# Fitting a minibinder to the helices of FliT

This site on the flagellar protein FliT poses a problem of mixed chemistry: its helices display oily methionine, leucine and phenylalanine side chains among amides and charges. A 94-residue minibinder must cover the oily surface without leaving polar groups buried and unpaired.

Target sequence: MNNLSFEQQLKRCQDALDTFNQCIRKRNWARLEVNGNAINREMKQLQLLFAKAPDLDVEMQNRMRYLEIKFRRVQRQLAAQMGAVQEDLVMLERGIRRADTIRATLHG

Starting binder: MEEIKDFFRYFNIVNEAALAIFEIFSDDDLDDEEKKERLRAEIRELRQAIKDFPGDDYIDFLQFVKAIVTIASELNPELRDFLEEVVEELEEEL

The two are predicted to dock like this:
Amino acid sequence: MNNLSFEQQLKRCQDALDTFNQCIRKRNWARLEVNGNAINREMKQLQLLFAKAPDLDVEMQNRMRYLEIKFRRVQRQLAAQMGAVQEDLVMLERGIRRADTIRATLHG
Amino acid sequence: MEEIKDFFRYFNIVNEAALAIFEIFSDDDLDDEEKKERLRAEIRELRQAIKDFPGDDYIDFLQFVKAIVTIASELNPELRDFLEEVVEELEEEL
């Protein structure tokens, strides 16, 4: 573990994010916490390596930018999954209101 | 380099938010009122932690918190009405 290069640790972070994203896709909420803890552990190790040698070459800086893009995509995908469920409930509620309005009109 | 430090700081805030919220609703020693009080306090702290980030990061973070609270409501049916109220409050800021 402590013998990993920055590049190797960065790959572990990417793999942990991929696993977390699979939990979102499968709606496996029970495993979301375990996989989130894995991301936390791998990212803490990456931060420690960065603190010891923060002068990254251009290649590693580009790979860090890619990691951030991947993290934000996963973050937005989680929000999108929950937003889709909420949108379906709104559409059902609008349908119920329309039906109630028609019913009231017929009785009036 | 500053971009990388900013990303690590943002990641730590996002990660702490998810862990803190799930920990509240996993704690069998907290009754329903204690869970509600803890969640509102946590959301206030998280808003303070993220307030200095650019507006897009703030919005992305609130959407993430909303998603986490929505998941918690699926796992805690007894608290669903309260959790939906929190979601509506978060949506008003969006």
């Amino acid at each position: 573990m402590n013998n990993l290069s920055f590049e190797q640790q960065l790959k572990r972070c990417q793999d942990a994010l991929d696993t977390f994203n699979q939990c979102i896709r499968k709606r496996n909420w029970a495993r979301l916490e375990v996989n989130g803890n894995a991301i936390n552990r791998e990212m803490k190790q990456l931060q420690l390596l960065f603190a010891k040698a923060p002068d990254l070459d251009v290649e590693m800086q580009n790979r860090m930018r890619y990691l951030e893009i991947k993290f934000r995509r996963v973050q937005r995908q989680l929000a999108a999954q929950m937003g889709a469920v909420q949108e379906d409930l709104v559409m059902l509620e609008r349908g119920i209101r329309r039906a109630d309005t028609i019913r009231a009109t017929l009785h009036g | 380099m500053e971009e990388i430090k900013d990303f690590f700081r943002y990641f730590n805030i996002v990660n702490e938010a998810a862990l803190a919220i799930f920990e509240i609703f996993s704690d069998d020693d907290l009754d329903d009122e204690e869970k509600k009080e803890r969640l509102r306090a946590e959301i206030r702290e998280l808003r303070q932690a993220i307030k200095d980030f650019p507006g897009d990061d703030y919005i992305d973070f609130l959407q993430f918190v909303k998603a986490i609270v929505t998941i918690a409501s699926e796992l805690n049916p007894e608290l669903r009405d309260f959790l939906e109220e929190v979601v509506e409050e978060l949506e008003e800021e969006l």

All structures and binding effects here are computed, and none is measured. Each mutant is made from the incumbent, the best design so far, and compared with it. Edits are always to the binder.

## Helix 1 and its oily patch

Problem: Binder F8, in helix 1, nestles among target M43, L46, Q47, F50 and M64, while binder F22 has no stable partner. What do F8->S and F22->N do?

Solution: The mutant is a far poorer predicted binder and cannot be placed reliably on FliT. Serine probably leaves the oily patch uncovered, though the edits are not separated.

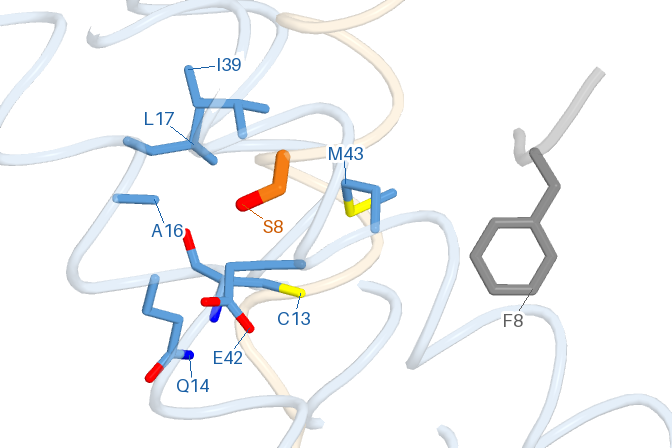
F8->S overlaid on the earlier pose near target L17, I39 and M43, with the old side chain gray, the new orange and target residues blue. Here and below, any dashes link polar atoms that lie close in one sampled model; some don't hold up in repeat predictions, and the text doesn't count them.

Problem: F8->M changes the same ring, and F64->V replaces a helix 3 ring lying against target Q75 and L78. How do these nonpolar substitutes fare?

Solution: They are computed to be strongly unfavorable, and no dependable binding arrangement emerges. At one or both positions, shape seems to matter beyond oiliness.

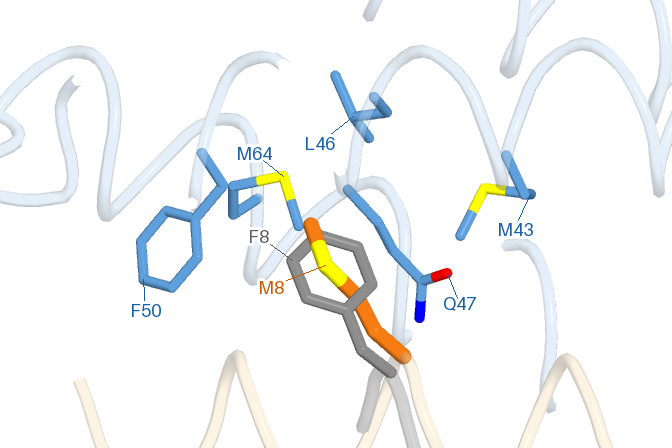
F8->M among target M43, L46, Q47, F50 and M64.

## Helix 3 and the flank of helix 1

Problem: Binder L19 grazes target N37 and N40, and binder T70 rests on target M82. What follows from L19->Q with T70->L?

Solution: The result is a better predicted binder, which becomes the incumbent. Binder Q19 stays marginal and M1 leaves target L56, while binder L70 meets target Q86 as well as M82. Leucine may cover the methionine better, and glutamine may suit its polar surroundings.

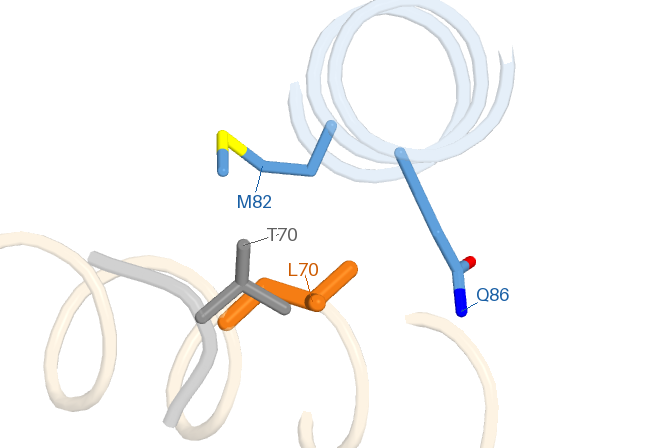
T70->L beside target M82 and Q86.

Problem: F8->Y adds a hydroxyl to the ring facing target M43 and F50, and I71->V shortens a side chain touching target W29 and M82. What is the effect?

Solution: This mutant is a poorer predicted binder. Binder Y8 keeps the same partners and V71 adds target L32, but binder K5 loses target F50 and binder E91 its hydrogen bond to target Q86. Burying the hydroxyl may cost more than new contacts repay.

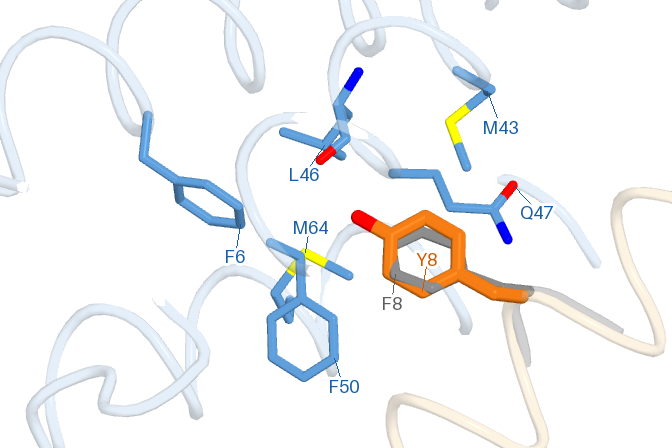
F8->Y with target F6, M43, F50 and M64.

Problem: Binder Q63 only brushes target A79, and binder L75 has no lasting contact. How do Q63->Y and L75->E compare?

Solution: Predicted binding is essentially unchanged, so the incumbent stays. The tyrosine skims target A79 and the glutamate skims M82, V85 and L89, probably too lightly to matter.

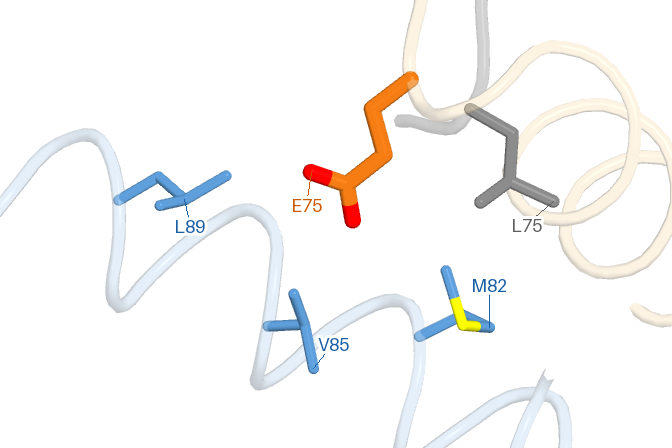
L75->E near target M82, V85 and L89, with the old binder overlaid on the new pose.

Problem: Binder A67 sits against target L78 and M82. What happens when A67->Y joins Q63->S, at the fringe near target A79?

Solution: The pair is computed to be highly unfavorable. The serine has no regular partner, the tyrosine adds target A79, and the binder shifts position. A ring may be too bulky where the helices approach closely.

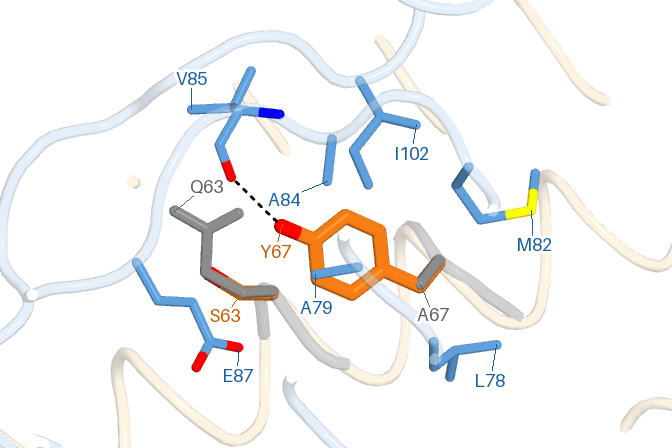
A67->Y and Q63->S near target L78, A79 and M82, with the old binder overlaid on the new pose.

Problem: Binder E74 grazes target V85 and L89, and its neighbor L75 has no settled partner. Do E74->S and L75->T matter?

Solution: They give a poorer predicted binder. Neither new residue engages FliT, and binder E91 loses its bond to target Q86. The contacts explain little, but serine and threonine may weaken the end of helix 3.

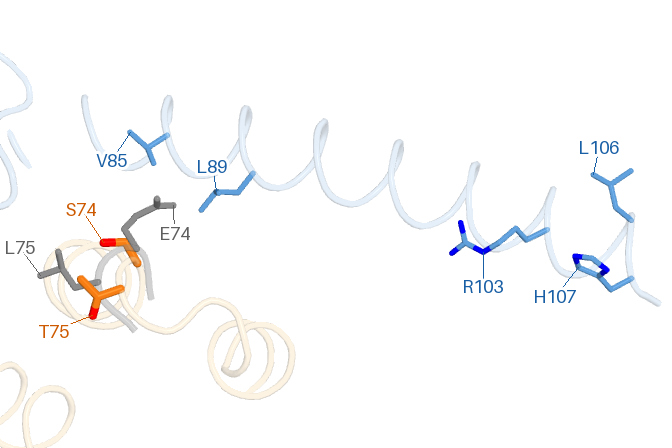
E74->S and L75->T with target V85, L89, R103 and L106.

Problem: A67->M lengthens the side chain facing target L78 and M82, and P77->N alters a loop residue with no regular contact. What results?

Solution: A much poorer predicted binder results. Binder M67 keeps target L78 but loses M82, and the asparagine stays unengaged. Even a flexible chain may crowd position 67.

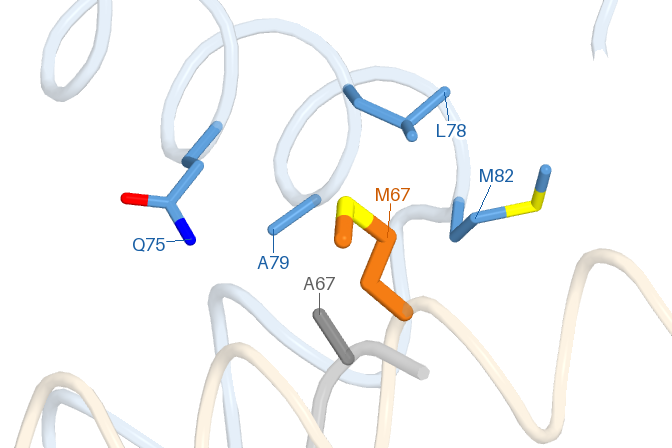
A67->M beside target Q75, L78, A79 and M82.

## Around target Q75

Problem: Binder M1 lies on target F50 and P54, and binder F64 on target Q75 and L78. Where do M1->R and F64->S lead?

Solution: Together they are computed to be very unfavorable. The arginine merely brushes target F50, while the serine hydrogen-bonds to Q75 but gives up L78. That bond apparently cannot replace the lost nonpolar packing.

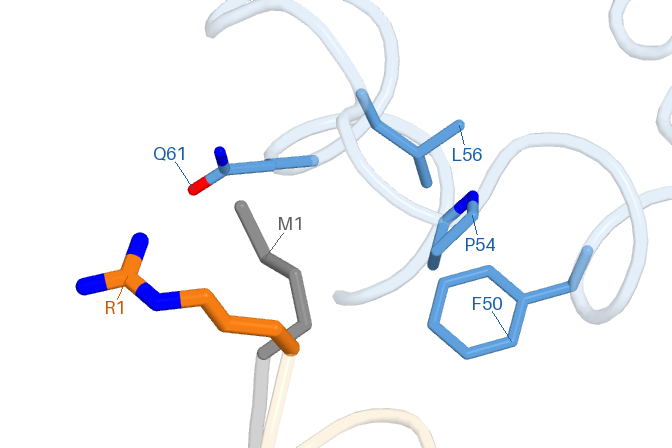
M1->R near target F50, P54, L56 and Q61.

Problem: Binder V14 touches target F71, binder F64 covers target Q75 and L78, and binder E91 hydrogen-bonds to target Q86. What of V14->S, F64->Y and E91->F?

Solution: The combination is computed to be favorable, and all three edits carry forward. The serine keeps target F71 and adds a hydrogen bond to Q75, the tyrosine retains the ring's partners, and binder F91 has no stable contact. Pairing the amide without sacrificing packing may help, though no edit is isolated.

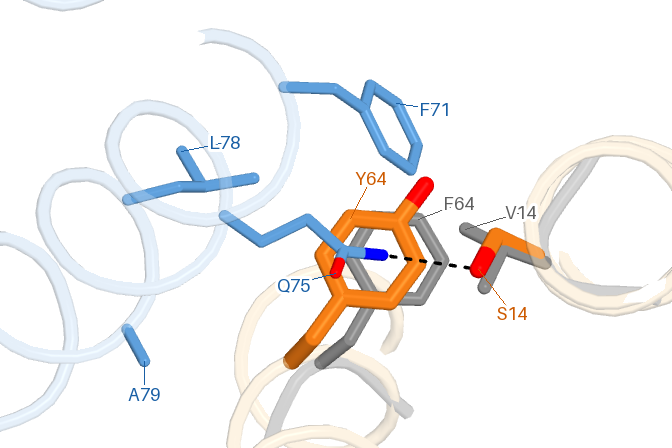
F64->Y and V14->S with target F71, Q75, L78 and A79.

## The ends and polar edges of the interface

Problem: Binder S26, in helix 1, lacks a consistent partner, while binder I71 meets target W29, L32, L78 and M82. How do S26->K and I71->V fare?

Solution: This mutant is a better predicted binder and takes over as incumbent. The lysine forms a salt bridge with target E33, and the valine releases L78. Binder A67, E74 and L75 gain target A79, W29 and A30, respectively. Charge pairing and closer seating may both contribute. Since I71->V is tolerated here, F8->Y looks the likelier cause of their earlier joint loss.

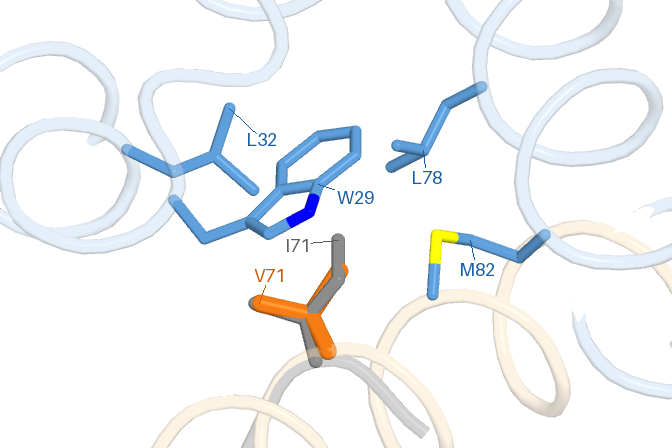
I71->V among target W29, L32, L78 and M82.

Problem: Binder I4 leans on target F50 and M64, and binder Q19 skims target N37 and N40. What do I4->V and Q19->H change?

Solution: They are computed to be roughly neutral and are not kept. The valine holds both partners, which likely suffices, and the histidine gives up only glancing contact.

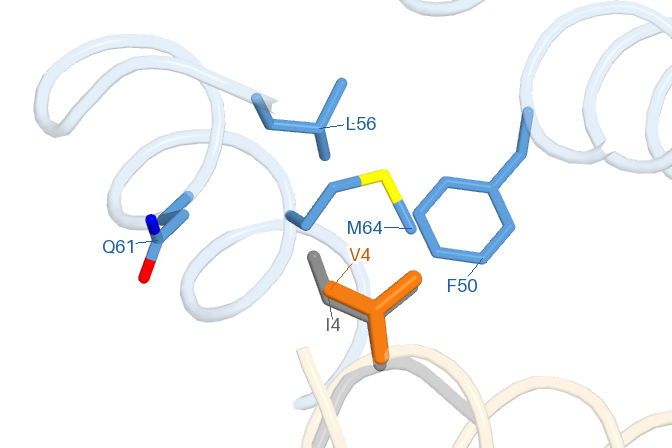
I4->V with target F50, L56, Q61 and M64.

Problem: Binder N15 hydrogen-bonds to target N40, while binder D60 and Q63 graze target R76 and A79, respectively. What comes of N15->Q, D60->Q and Q63->Y?

Solution: The set is computed to be unfavorable. Binder Q15 keeps the bond and adds target F71, binder Q60 hydrogen-bonds to target Q75 and the R72 backbone, and the tyrosine reaches target L89. Binder L75 loses target A30, but the contacts do not readily explain the decline.

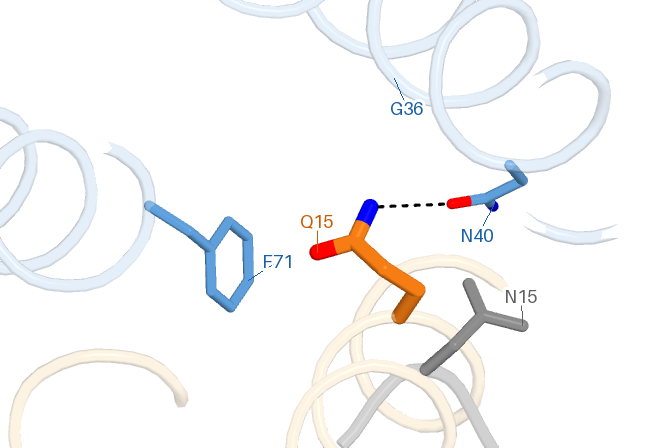
N15->Q near target G36, N40 and F71.

## Helix 3 along target L78 and M82

Problem: Binder L70 covers target M82, and binder L75 now rests on target W29 and A30. How do L70->F and L75->N perform?

Solution: They make a poorer predicted binder. The phenylalanine adds target V85 and Q86, but the asparagine holds neither former partner. That loss, or asparagine's weak preference for helices, may outweigh the gain.

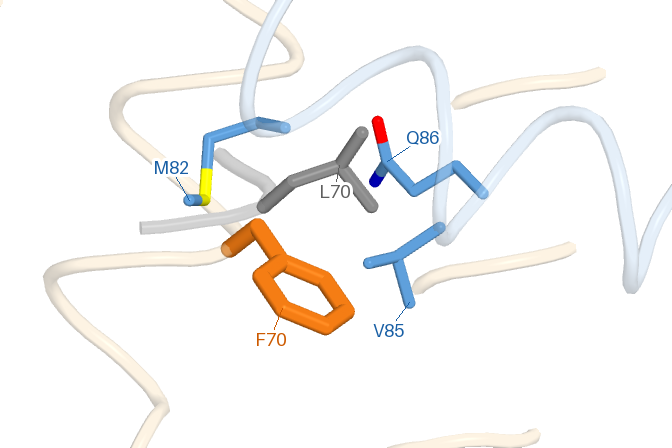
L70->F beside target M82, V85 and Q86.

Problem: Binder Y64 spans target Q75 and L78, and binder A67 fits against target L78, A79 and M82. What about Y64->I with A67->V?

Solution: This is a far poorer predicted binder. The isoleucine loses target L78, the valine loses M82, and binder S14 and F22 also disengage. A missing ring, added bulk or both may unseat the helices.

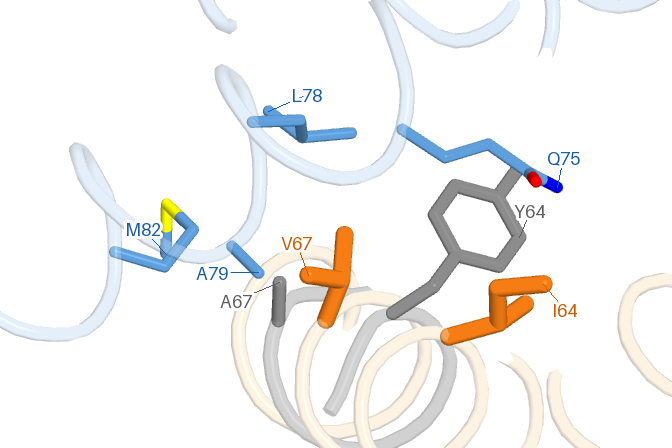
A67->V and Y64->I with target Q75, L78, A79 and M82.

Problem: Binder E23 lies near the similarly charged target E33. What if E23->K accompanies Y64->F, on the ring facing target Q75 and L78?

Solution: Predicted binding holds about level, and the incumbent remains. The lysine finds no regular partner, and the phenylalanine keeps both contacts, suggesting that the ring matters more than its hydroxyl.

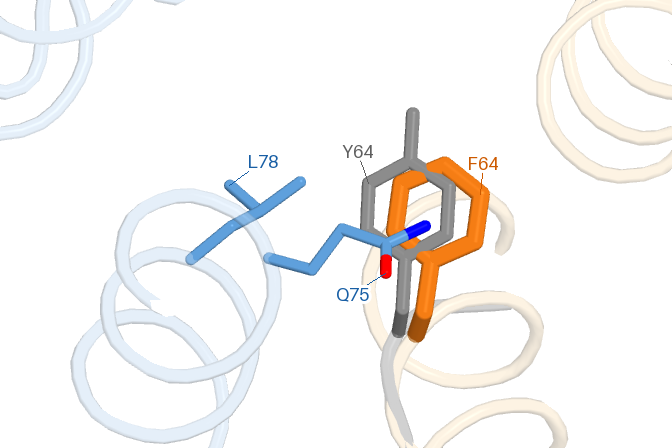
Y64->F against target Q75 and L78.

Problem: Q63->R and L70->R put positive charges where the binder brushes target A79 and covers M82. What is the outcome?

Solution: The computed effect is about neutral, and neither edit is retained. Both arginines keep the old contacts, the long carbon stem of binder R70 perhaps standing in for leucine.

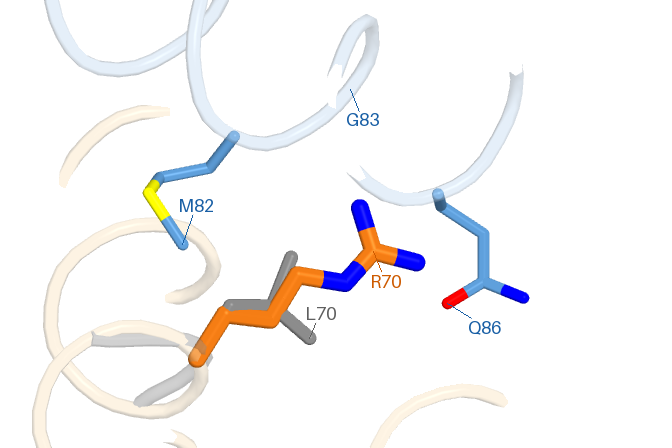
L70->R near target M82, G83 and Q86.

## What FliT wants from a binder

The best design overall carries V14->S, L19->Q, S26->K, F64->Y, T70->L, I71->V and E91->F. It is a far better predicted binder than the start, with a confidently modelled interface.

Final binder: MEEIKDFFRYFNISNEAAQAIFEIFKDDDLDDEEKKERLRAEIRELRQAIKDFPGDDYIDFLQYVKAIVLVASELNPELRDFLEEVVEELFEEL

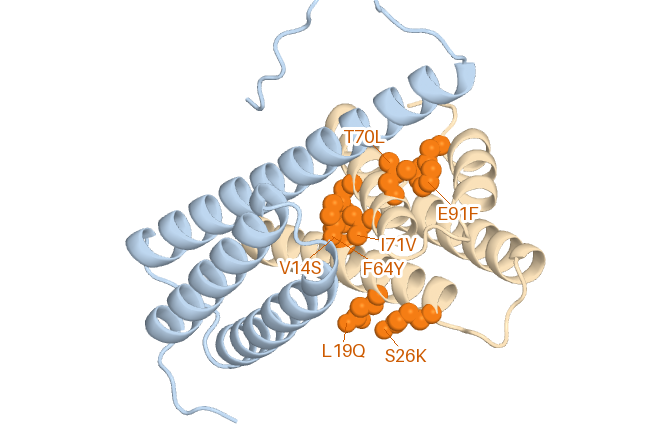
The final complex, with FliT pale blue, the binder pale orange and side chains that differ from the start as orange spheres.

The predictions favor an aromatic face on binder helix 1, where F7, F8, Y10 and F11 cover the surface around target M43, M64 and F71. Of these binder residues only F8 is varied, and mutants with serine, methionine or tyrosine there all fare worse.

On binder helix 3, they favor phenylalanine or tyrosine at 64, a small alanine at 67, leucine or arginine at 70 against target M82, and a branched nonpolar residue at 71. Polar edits seem useful where they find a partner and spare the packing, as with binder S14 at target Q75 and binder K26 at target E33.

Because edits come in groups, these preferences are inferences. The predictions argue against removing the rings at binder positions 8 and 64, enlarging 67, placing short polar residues at 74 and 75, or assuming that added contacts alone make a better design.